Reading an antibody interface on the antitoxin YobK, one change at a time

The surface that this binder covers, on the Planctomycetia antitoxin YobK, is rich in acidic side chains. Strands, loops and the C-terminal helix all contribute to it, and between the acids lie an exposed tyrosine, a few glycines and alanines, and some greasy patches. It is a mixed surface, partly charged and partly apolar. The structures and the binding outcomes in these notes are all computed; none of them is a laboratory measurement.

Target sequence: MHSHIDAFPDKQCGAGANDDDIASAETALGIQFPESYRSFLRKVGWGEFSYELLYGLGMDTPDPLGLVRNTLSERHEASPPLPLHFLPVMNDGAGNNYCLDTSRLVSGECPVVFWDHEQGNNQTPDVEAESFDLWLIELLEELLQG

The binder is an antibody Fv, a heavy and a light variable domain. Residues are numbered sequentially along each chain, not by an antibody scheme.

Starting design: VH: QVQLVQSGAEVKKPGSSVKVSCKASGGSNRPSVTSWVRQAPGQGLEWMGWILHGYGITNYAQKFQGRVIITADESSNTAYMELNSLKSEDTAVYYCAKEHVRVDLGTLTIRGIGLNIWGQGTMVTVSS VL: DIVLTQTPLSLPVSLGDQASISCRSSQSLVLSDGKTYLHWYLQKPGQSPKLLIYKVPYRLSGVPDRFSGSGSGTDFTLKISRVEAEDLGVYFCSQVTDTGRYTFGAGTKLELK

Predicted structure:
Amino acid sequence: MHSHIDAFPDKQCGAGANDDDIASAETALGIQFPESYRSFLRKVGWGEFSYELLYGLGMDTPDPLGLVRNTLSERHEASPPLPLHFLPVMNDGAGNNYCLDTSRLVSGECPVVFWDHEQGNNQTPDVEAESFDLWLIELLEELLQG
Amino acid sequence: QVQLVQSGAEVKKPGSSVKVSCKASGGSNRPSVTSWVRQAPGQGLEWMGWILHGYGITNYAQKFQGRVIITADESSNTAYMELNSLKSEDTAVYYCAKEHVRVDLGTLTIRGIGLNIWGQGTMVTVSS
Amino acid sequence: DIVLTQTPLSLPVSLGDQASISCRSSQSLVLSDGKTYLHWYLQKPGQSPKLLIYKVPYRLSGVPDRFSGSGSGTDFTLKISRVEAEDLGVYFCSQVTDTGRYTFGAGTKLELK
């Protein structure tokens, strides 16, 4: 994951989040983050890779990319409301979110799923990847190819 | 690994219409547009318009407004370009080209990296 | 519509030469996100165009590092540090607007002397 981030040329990233910021976000959201996502947050905090915008943490996080604000907005202001165990990491620009399913946290990792705002509360979201780091690596490789 | 395969060459009379198809194989969940770009013999590239897949939103170059209709059949992963009232100057190779994009539906702002997936081209000859 | 003017229209070279192609826009290509939306394509004889450089200066994956794009605002340059036979063809610059509207330059033919 880290080497793929470093090698990606068309990016803008943060300076990283400290462990206190991460712990405060976990407390505010009532969920435990997988280790690969904590590693992303420590390394860069947030990122824009080509045209894709990843939510995150850190003092330099642009307001639209704030992880906690966007998660609470999706839980309380969106229809259908985001399940409490989903952590949105990327919005697709059309109201859908790629989310970490923290109800399925096993050995410090959980799958990435696609939450489709048009499929209602009782959807069974598609699994996009088995972990955040695998998902991010595939995304960055796809963006480099066009 | 998206690939675009276009319909075969066509010979048309002035005043008629042509409809070129563009079938995509290999897919992703990512939003995309299909653009149509033509190239007259020995000439440069001319963007005609696009369709945003899934939403049916179209955007046409001013030169072709009123003569071009771009459509898609999402069930068959096929886009179409129809050009009406053909003239001899419409003799060209017609390309489809796909771009994965991020779309803000509130502002219709579209972000991508350019036309990176191209069909093989379709020669349309307009002669009397 | 935005007009892109390419110079030269024909660029004869020997293999191993450095080549330089200019693209000038009728208006700034910096969009609302602060990024510059100028792209470069190569069309080899009998082939569809291929994207090389996007949102100058970024190279697409698999494009050799002998290709470099530069410039900002309205004036842009594509350089090839050492021309190889596979680099011959017609180079187009293009722009895209916030709403996805494209225009292209007229092209520059890179050909052997």
């Amino acid at each position: 994951m880290h080497s793929h981030i470093d090698a990606f040329p068309d990016k803008q990233c943060g300076a990283g989040a400290n462990d206190d910021d991460i712990a405060s976000a976990e407390t505010a959201l009532g969920i435990q983050f997988p280790e690969s996502y904590r590693s992303f947050l420590r390394k860069v905090g947030w990122g824009e890779f080509s045209y894709e915008l990843l939510y995150g943490l850190g003092m330099d996080t642009p307001d639209p990319l704030g992880l906690v604000r966007n998660t609470l907005s999706e839980r309380h202001e969106a229809s259908p409301p985001l399940p409490l165990h989903f952590l949105p990491v990327m919005n697709d620009g059309a109201g859908n979110n790629y989310c970490l399913d923290t109800s399925r946290l096993v050995s410090g990792e959980c799958p990435v799923v696609f939450w489709d705002h048009e499929q209602g509360n009782n959807q069974t979201p598609d699994v996009e990847a088995e972990s955040f780091d695998l998902w991010l690596i595939e995304l960055l490789e796809e963006l480099l190819q066009g | 690994q998206v690939q675009l395969v276009q319909s075969g060459a066509e010979v048309k009379k002035p005043g008629s219409s042509v409809k070129v198809s563009c079938k995509a194989s290999g897919g992703s969940n990512r939003p995309s547009v299909t653009s149509w770009v033509r190239q007259a013999p020995g000439q440069g590239l001319e963007w005609m318009g696009w369709i945003l897949h899934g939403y049916g939103i179209t955007n046409y170059a001013q030169k072709f407004q009123g003569r071009v209709i771009i459509t898609a059949d999402e069930s068959s992963n096929t886009a179409y370009m129809e050009l009406n009232s053909l003239k001899s100057e419409d003799t060209a190779v017609y390309y489809c080209a796909k771009e994965h994009v991020r779309v803000d539906l509130g502002t219709l702002t579209i972000r991508g990296i350019g036309l990176n997936i191209w069909g093989q081209g379709t020669m349309v000859t307009v002669s009397s | 519509d935005i007009v892109l003017t390419q110079t030269p229209l024909s660029l004869p070279v020997s293999l191993g030469d450095q080549a330089s192609i200019s693209c000038r826009s009728s208006q700034s290509l910096v969009l609302s996100d602060g990024k510059t939306y100028l792209h470069w394509y190569l069309q080899k004889p009998g082939q569809s165009p291929k994207l090389l450089i996007y949102k100058v200066p970024y190279r697409l994956s698999g494009v050799p590092d002998r290709f470099s794009g530069s410039g900002s605002g309205t004036d842009f340059t594509l350089k090839i540090s050492r021309v190889e036979a596979e680099d011959l063809g017609v180079y187009f610059c293009s722009q895209v607007t916030d709403t996805g509207r494209y225009t292209f330059g007229a092209g520059t033919k890179l050909e052997l002397k």

On the target, Glu48 and Glu52 sit in strands, Asp10, Ser50 and Tyr51 in loops, and Glu142 and Leu144 in the C-terminal helix, which runs out into Gln145 and Gly146. In the starting model, the light chain takes one side of this surface. Its Lys35 (CDR-L1) forms a salt bridge with Glu48 and hydrogen-bonds to the backbone of Ser50. Lys55 (CDR-L2) pairs with Asp10, Tyr54 and Tyr58 lie against the loop at Pro9 and Asp10, and Leu60 and Ser61 reach the end of the helix. The heavy chain works mostly through CDR-H3. There Arg102 packs on Tyr51, pairs with Glu52 and hydrogen-bonds to the backbone of Asn91, while Leu105 covers Ala94, and Ile113 and Asn116 meet Gly146. Arg30, in CDR-H1, adds a hydrogen bond to Tyr51.

Each step alters the current lead, the best design so far by prediction. A change is carried forward only if the new design is predicted to improve on that lead.

The first step is p.Leu105Gln in the heavy chain. Relative to the current lead, it is predicted to bind less well, so the lead stays as it is. Leu105 sits in CDR-H3 and packs against the target's Ala94; Gln105 makes only slight contact with Gly93 and Ala94. Other heavy-chain residues pick up contacts, Asn29 with Phe114, Pro31 with Asp92 and Tyr55 with the backbone of Gly93, but these do not appear to compensate. A likely reason is that a polar side chain is a poor replacement for leucine against an alanine.

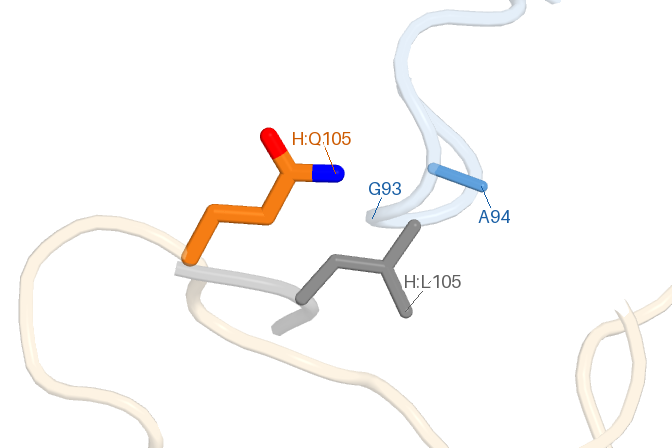
Close-up of heavy p.Leu105Gln, with the old side chain in gray, the new one in orange and the target's Gly93 and Ala94 in blue. Each close-up shows one of several predicted models, with close polar atoms joined by dashes; the discussion ignores those that don't recur across predictions.

The next step is p.Arg30Lys in the heavy chain, which is expected to lower affinity for the target. The current lead is kept. Arg30 hydrogen-bonds to the target's Tyr51; Lys30 gives that up and forms a salt bridge with Glu142 instead. Light Ser61 also gains packing on Gln145. On paper this looks like a fair trade, since the positive charge survives and finds an acid. The contacts therefore do not fully explain the loss, though the missing bond to Tyr51 may be part of it.

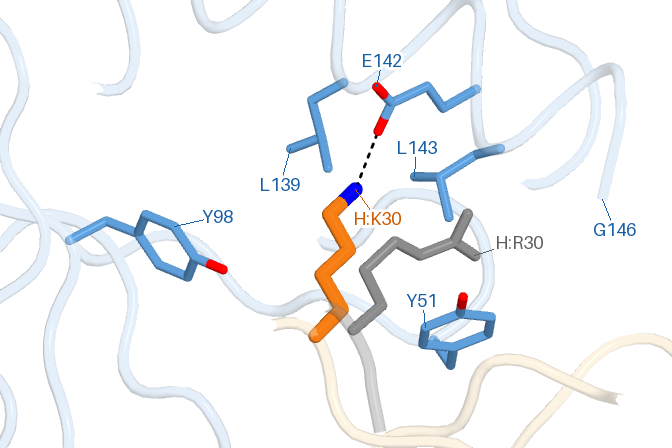
Close-up of heavy p.Arg30Lys, with the target's Tyr51, Tyr98, Leu139, Glu142, Leu143 and Gly146.

The third step joins two light-chain changes, p.Lys35Leu + p.Tyr54Phe. The double variant shows much poorer predicted binding, and the lead does not move. Before the change, Lys35 pairs with Glu48 and holds the backbone of Ser50, while Tyr54, a framework residue, packs on Asp10. Afterward the model cannot place either new side chain reliably against the target. Leucine carries no charge to offer Glu48, which probably contributes, but the two changes came together and their shares cannot be separated.

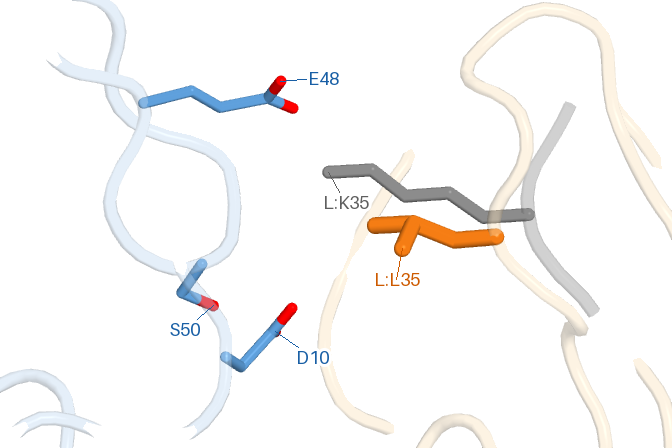
Close-up of light p.Lys35Leu, with the variant laid onto the earlier design's pose, near the target's Asp10, Glu48 and Ser50.

Now consider p.Arg102Lys + p.Arg111His, both in CDR-H3 of the heavy chain. Relative to the current lead, this pair is predicted to bind far less well, and it is dropped. Arg102 does three jobs at once: it packs on Tyr51, pairs with Glu52 and hydrogen-bonds to the backbone of Asn91. Arg111 only grazes Tyr51. In the variant neither residue has a dependable position at the interface. Lysine keeps the charge but has fewer hydrogen-bonding groups than arginine, which may matter at so busy a position; the histidine could also share the blame.

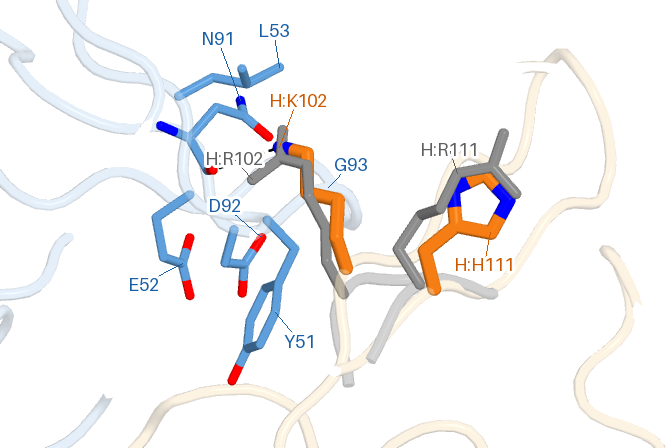
Close-up of heavy p.Arg102Lys and p.Arg111His, with the target's Tyr51, Glu52, Leu53, Asn91, Asp92 and Gly93.

The following step, p.Asp104Arg in the heavy chain, is expected to lower affinity for the target by a large margin. The lead is unchanged. Asp104 lies in CDR-H3 and makes only a light contact with the target's Gly93, and Arg104 cannot be placed with any assurance. So small a contact does not account for so large a loss. Nor does simple charge, since an arginine might be expected to suit an acidic surface.

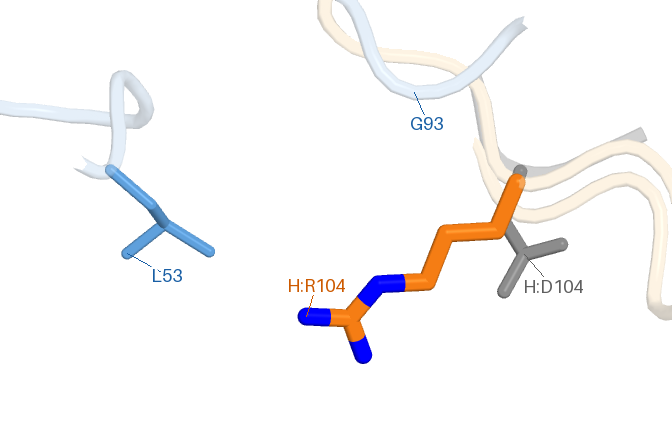
Close-up of heavy p.Asp104Arg, with the target's Leu53 and Gly93.

Two heavy-chain changes come next, p.Asn29Ser + p.Val103Ile. The variant shows essentially unchanged predicted binding, and the lead stays as it was. Asn29, in CDR-H1, brushes Glu128, and Ser29 keeps no lasting contact. Val103, in CDR-H3, lightly touches Asp92, Gly93 and Ala94, and Ile103 touches only Gly93. Contacts this thin are consistent with a small net effect, although two opposing effects could also cancel.

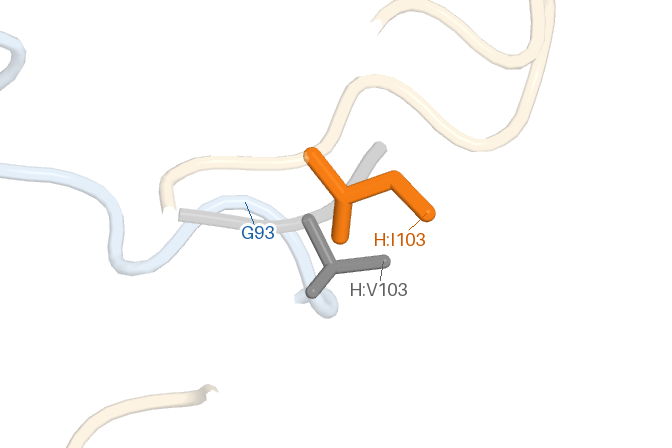
Close-up of heavy p.Val103Ile, with the target's Gly93.

The seventh step returns to CDR-H3 with p.Arg102Lys + p.Arg111Thr. Relative to the current lead, its predicted binding is much weaker, and it is not kept. The lysine is the same as before, but threonine now replaces Arg111. Again the model gives neither side chain a trustworthy place, and the contacts of Arg102 with Tyr51, Glu52 and Asn91 are no longer assured. The outcome is alike with two different partners, which makes Lys102 a reasonable suspect. Even so, Arg111 is lost both times, so the case is not closed.

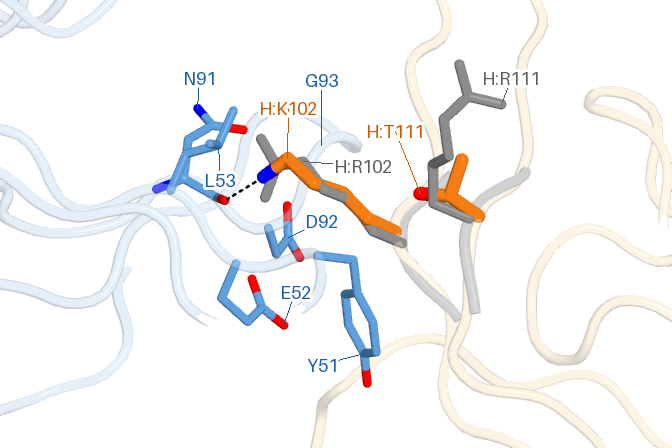
Close-up of heavy p.Arg102Lys and p.Arg111Thr, with the target's Tyr51, Glu52, Leu53, Asn91, Asp92 and Gly93.

Next is p.Gly112Tyr in the heavy chain, which is expected to lower affinity for the target strongly. The lead is retained. Gly112 touches the target's Tyr51 only lightly, and the tyrosine that replaces it has no reliable position in the model. The probable reason is size: a large ring goes in where there was no side chain at all.

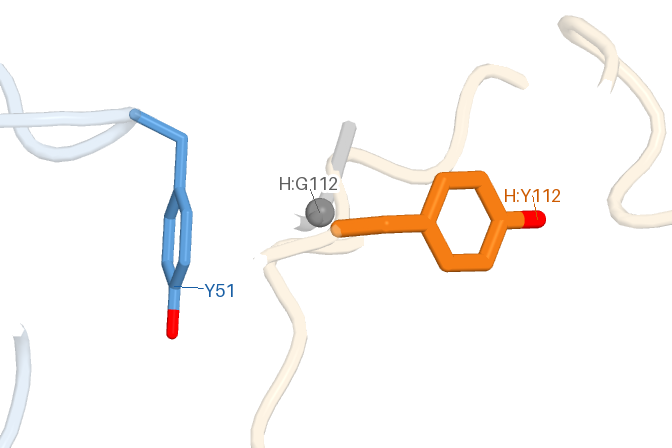
Close-up of heavy p.Gly112Tyr, with the target's Tyr51.

The ninth step revisits a CDR-H3 position with p.Asp104Glu in the heavy chain. The variant shows better predicted binding and becomes the current lead. Its contact with the target hardly changes: Asp104 grazes Gly93, and so does Glu104. The negative charge is kept and the side chain is slightly longer, but nothing in the contacts says why that should help.

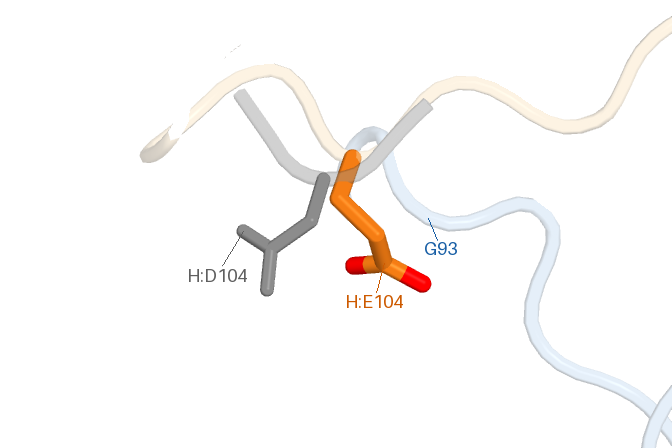
Close-up of heavy p.Asp104Glu, with the target's Gly93.

Building on Glu104, the next step combines heavy p.Gly112Ala with light p.Tyr54Asn. Relative to the current lead, the pair is predicted to bind more strongly, and both changes are carried forward. At the altered positions little happens: Ala112 grazes Tyr51 as Gly112 did, and Asn54 lacks even the slight contact that Tyr54 had with Asp10. The larger shifts are elsewhere in the heavy chain. Asn29 gains a hydrogen bond to Glu128, Arg30 a salt bridge with Glu52, and Pro31 packing on Asp92. In exchange, Leu105 loses a backbone-to-backbone hydrogen bond with Gly93, and Ile113 and Asn116 lose their contacts with Gly146. The new polar contacts may outweigh the losses, but this step cannot say which change is responsible.

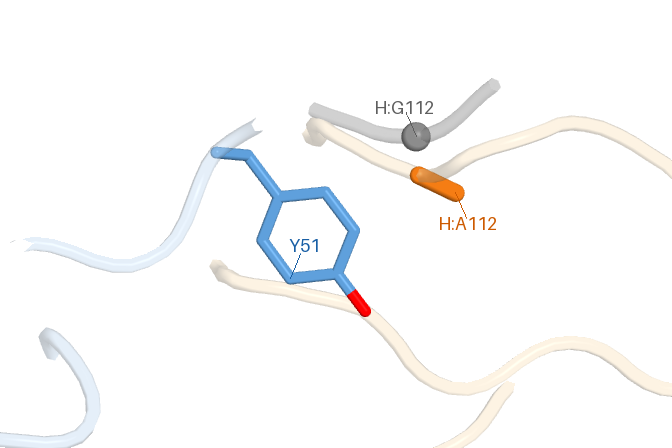
Close-up of heavy p.Gly112Ala, with the target's Tyr51.

The next step pairs heavy p.Val103Ile with light p.Leu60Ile. It is expected to lower affinity for the target, so the lead is unchanged. Ile103 keeps the same faint contacts as Val103, with Asp92, Gly93 and Ala94. Leu60, in CDR-L2, packs on Leu144, Gln145 and Gly146, whereas Ile60 no longer reaches Gly146. Heavy Ile113 gains packing on that same glycine. The reduced packing at light position 60 may explain the result, but it is not tested alone here.

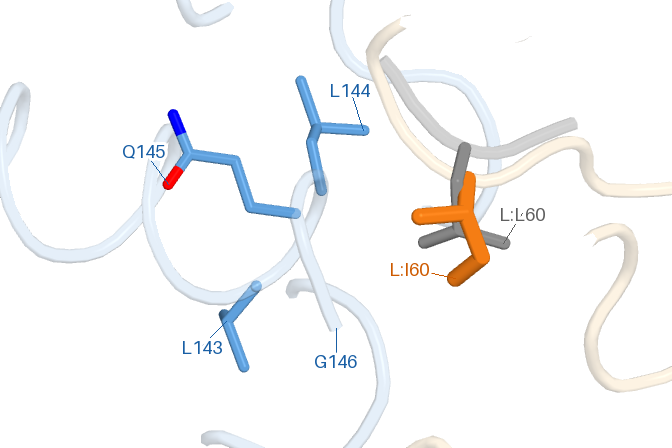
Close-up of light p.Leu60Ile, with the target's Leu143, Leu144, Gln145 and Gly146.

Light p.Leu60Ile appears again, now with heavy p.Ala112Gly. The variant shows poorer predicted binding and is set aside. Gly112 touches Tyr51 as lightly as Ala112 does. Ile60 this time keeps Gln145 and Gly146 but loses Leu144. In both steps isoleucine covers less of the helix end than leucine, which again may be the reason.

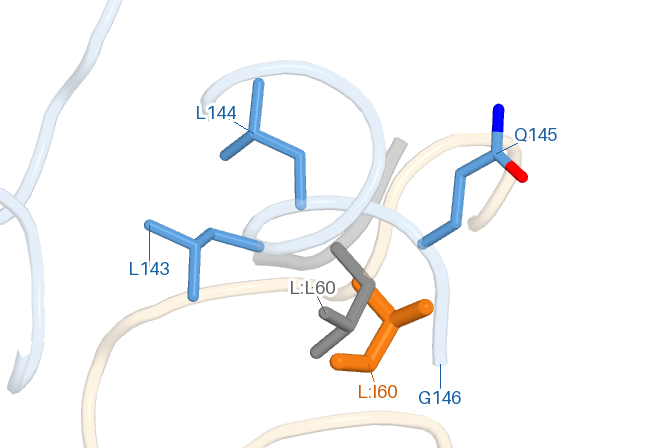
Close-up of light p.Leu60Ile, with the target's Leu143, Leu144, Gln145 and Gly146.

The thirteenth step is a single change, light p.Asn54Tyr, which restores the original residue. Relative to the current lead, it is predicted to bind less tightly, and Asn54 stays. Tyr54 regains its faint touch on Asp10, and heavy Ile113 and Asn116 recover their contacts with Gly146. Against that, light Lys55 loses its hydrogen bond to Ser50, and Leu60 loses its packing on Leu144 and Gly146. The losses fall on nearby light-chain residues, so the bulkier tyrosine may disturb them. Because this change stands alone, it supports Asn54 as a contributor to the lead's predicted binding.

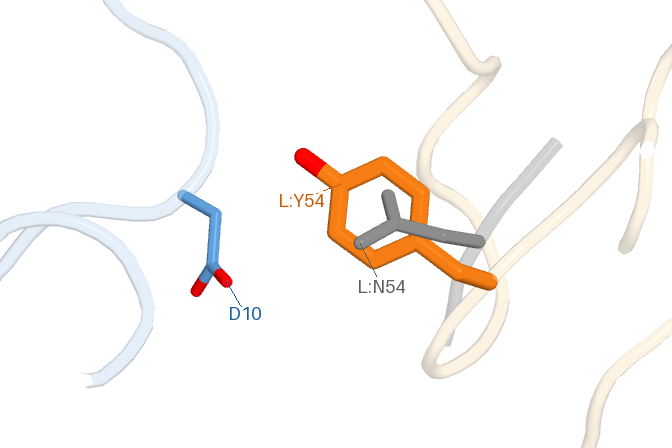
Close-up of light p.Asn54Tyr, with the target's Asp10.

Next comes p.Val101Asp in the heavy chain, which is expected to lower affinity for the target by a wide margin. The lead remains. Val101, in CDR-H3, lightly touches Tyr51, and Asp101 cannot be placed credibly. The likely trouble is charge, since this puts a new negative group on a binder that faces many acids.

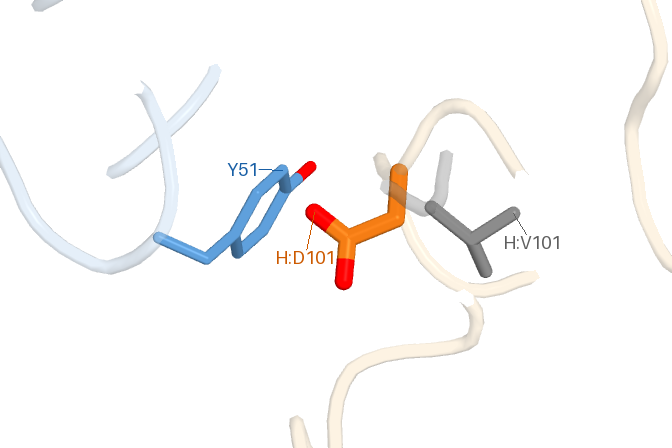
Close-up of heavy p.Val101Asp, with the variant laid onto the earlier design's pose, near the target's Tyr51.

The next step combines heavy p.Val103Gln with light p.Tyr58Asn. The variant shows much poorer predicted binding, and the lead is kept. Tyr58, in CDR-L2, packs on Pro9 and Asp10, while Val103 makes only light contacts with Asp92, Gly93 and Ala94. Neither replacement is placed reliably. Asparagine has no aromatic ring to lay against the proline, which probably hurts, though Gln103 may add to the damage.

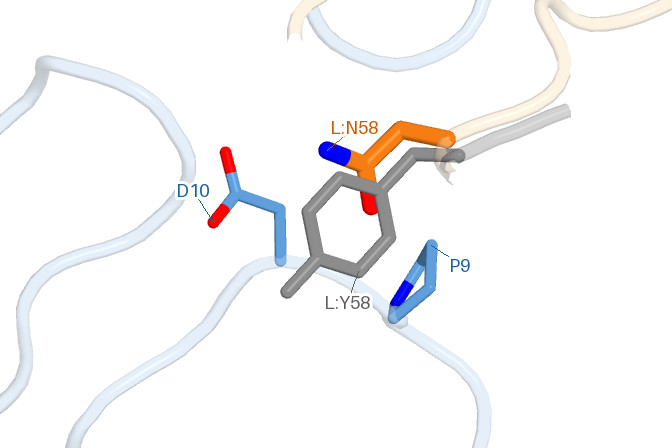
Close-up of light p.Tyr58Asn, with the target's Pro9 and Asp10.

Two light-chain lysines change together in p.Lys35Gly + p.Lys55Leu. Relative to the current lead, this variant's predicted binding is far poorer, and it is rejected. In the lead, Lys35 forms salt bridges with Asp10 and Glu48 and hydrogen-bonds to the backbone of Ser50, and Lys55 pairs with Asp10 and hydrogen-bonds to Ser50. The model finds no dependable place for either replacement. The simplest inference is that removing two positive charges leaves the acids unanswered.

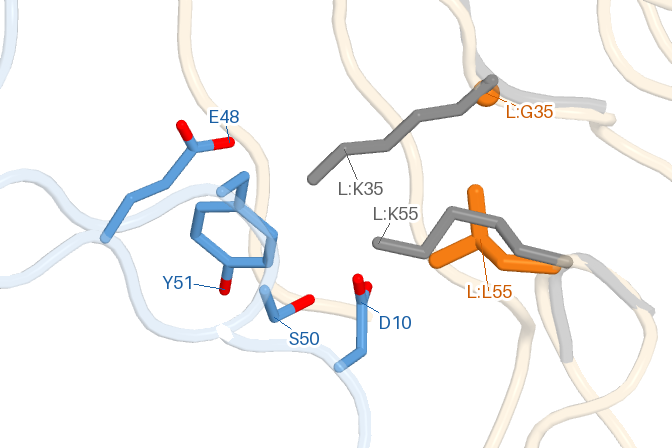
Close-up of light p.Lys35Gly and p.Lys55Leu, with the variant laid onto the earlier design's pose, near the target's Asp10, Glu48, Ser50 and Tyr51.

The next step joins two heavy-chain changes seen before in other company, p.Val103Ile + p.Ala112Gly. The pair is expected to raise affinity for the target, and it becomes the current lead. Ile103 keeps the light contacts of Val103, and Gly112 those of Ala112. The one listed loss is light Leu60's packing on Gln145, so the contacts do not explain the gain. The step does, however, shed light on light position 60: each of these changes was predicted to do worse alongside Ile60, yet together they are predicted to do better with Leu60.

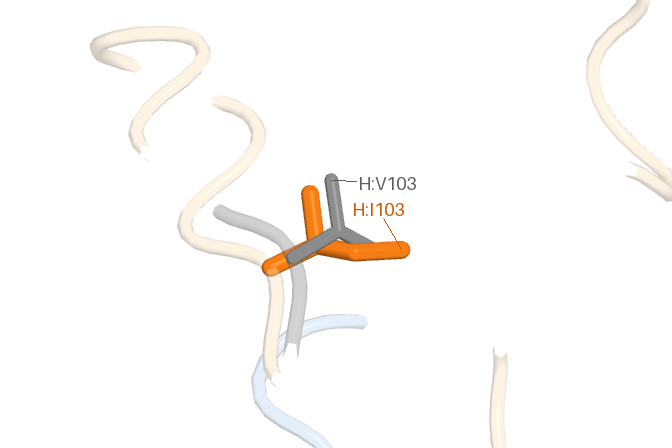
Close-up of heavy p.Val103Ile; no target residue is close enough to be drawn.

This last lead is the best design overall, and its predicted binding is far better than that of the start. It differs by heavy Ile103 and Glu104 and light Asn54; heavy position 112 is glycine again.

Final design: VH: QVQLVQSGAEVKKPGSSVKVSCKASGGSNRPSVTSWVRQAPGQGLEWMGWILHGYGITNYAQKFQGRVIITADESSNTAYMELNSLKSEDTAVYYCAKEHVRIELGTLTIRGIGLNIWGQGTMVTVSS VL: DIVLTQTPLSLPVSLGDQASISCRSSQSLVLSDGKTYLHWYLQKPGQSPKLLINKVPYRLSGVPDRFSGSGSGTDFTLKISRVEAEDLGVYFCSQVTDTGRYTFGAGTKLELK

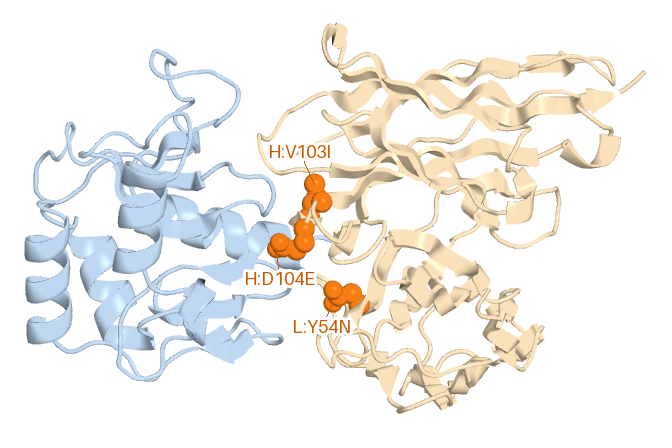
The whole final complex, with the target in pale blue, the binder in pale orange and the side chains that differ from the start as orange spheres.

What does this target want from a binder? Above all, the predictions favor positive charge facing its acids. On the light chain, Lys35 answers Asp10 and Glu48, and Lys55 answers Asp10; both designs that lose Lys35 are predicted to fare much worse, though each carries a second change, in one case the loss of Lys55. On the heavy chain, Arg30 in the final model reaches Tyr51, Glu52 and Glu142, and lysine is predicted to be weaker there. Arg102 packs on Tyr51 and Leu53 and hydrogen-bonds to Asn91. Arginine looks safer than lysine at that position too, with the caution that Arg111 changed each time.

Apolar and aromatic contacts come next. Heavy Leu105 should stay greasy against Ala94. Light Leu60 seems better than isoleucine at the helix end, and light Tyr58 seems worth keeping over Pro9, although neither was tested alone. Light position 54 favors asparagine over tyrosine.

In CDR-H3, heavy position 104 favors glutamate over aspartate and tolerates arginine badly, for reasons the contacts do not show. Position 112 should stay small: tyrosine is predicted to be very costly, while the choice between glycine and alanine is not settled. Isoleucine at 103 is acceptable, but its own benefit is unproven. The predictions advise against a new negative charge at 101, and against giving up a lysine or arginine that already faces an acid.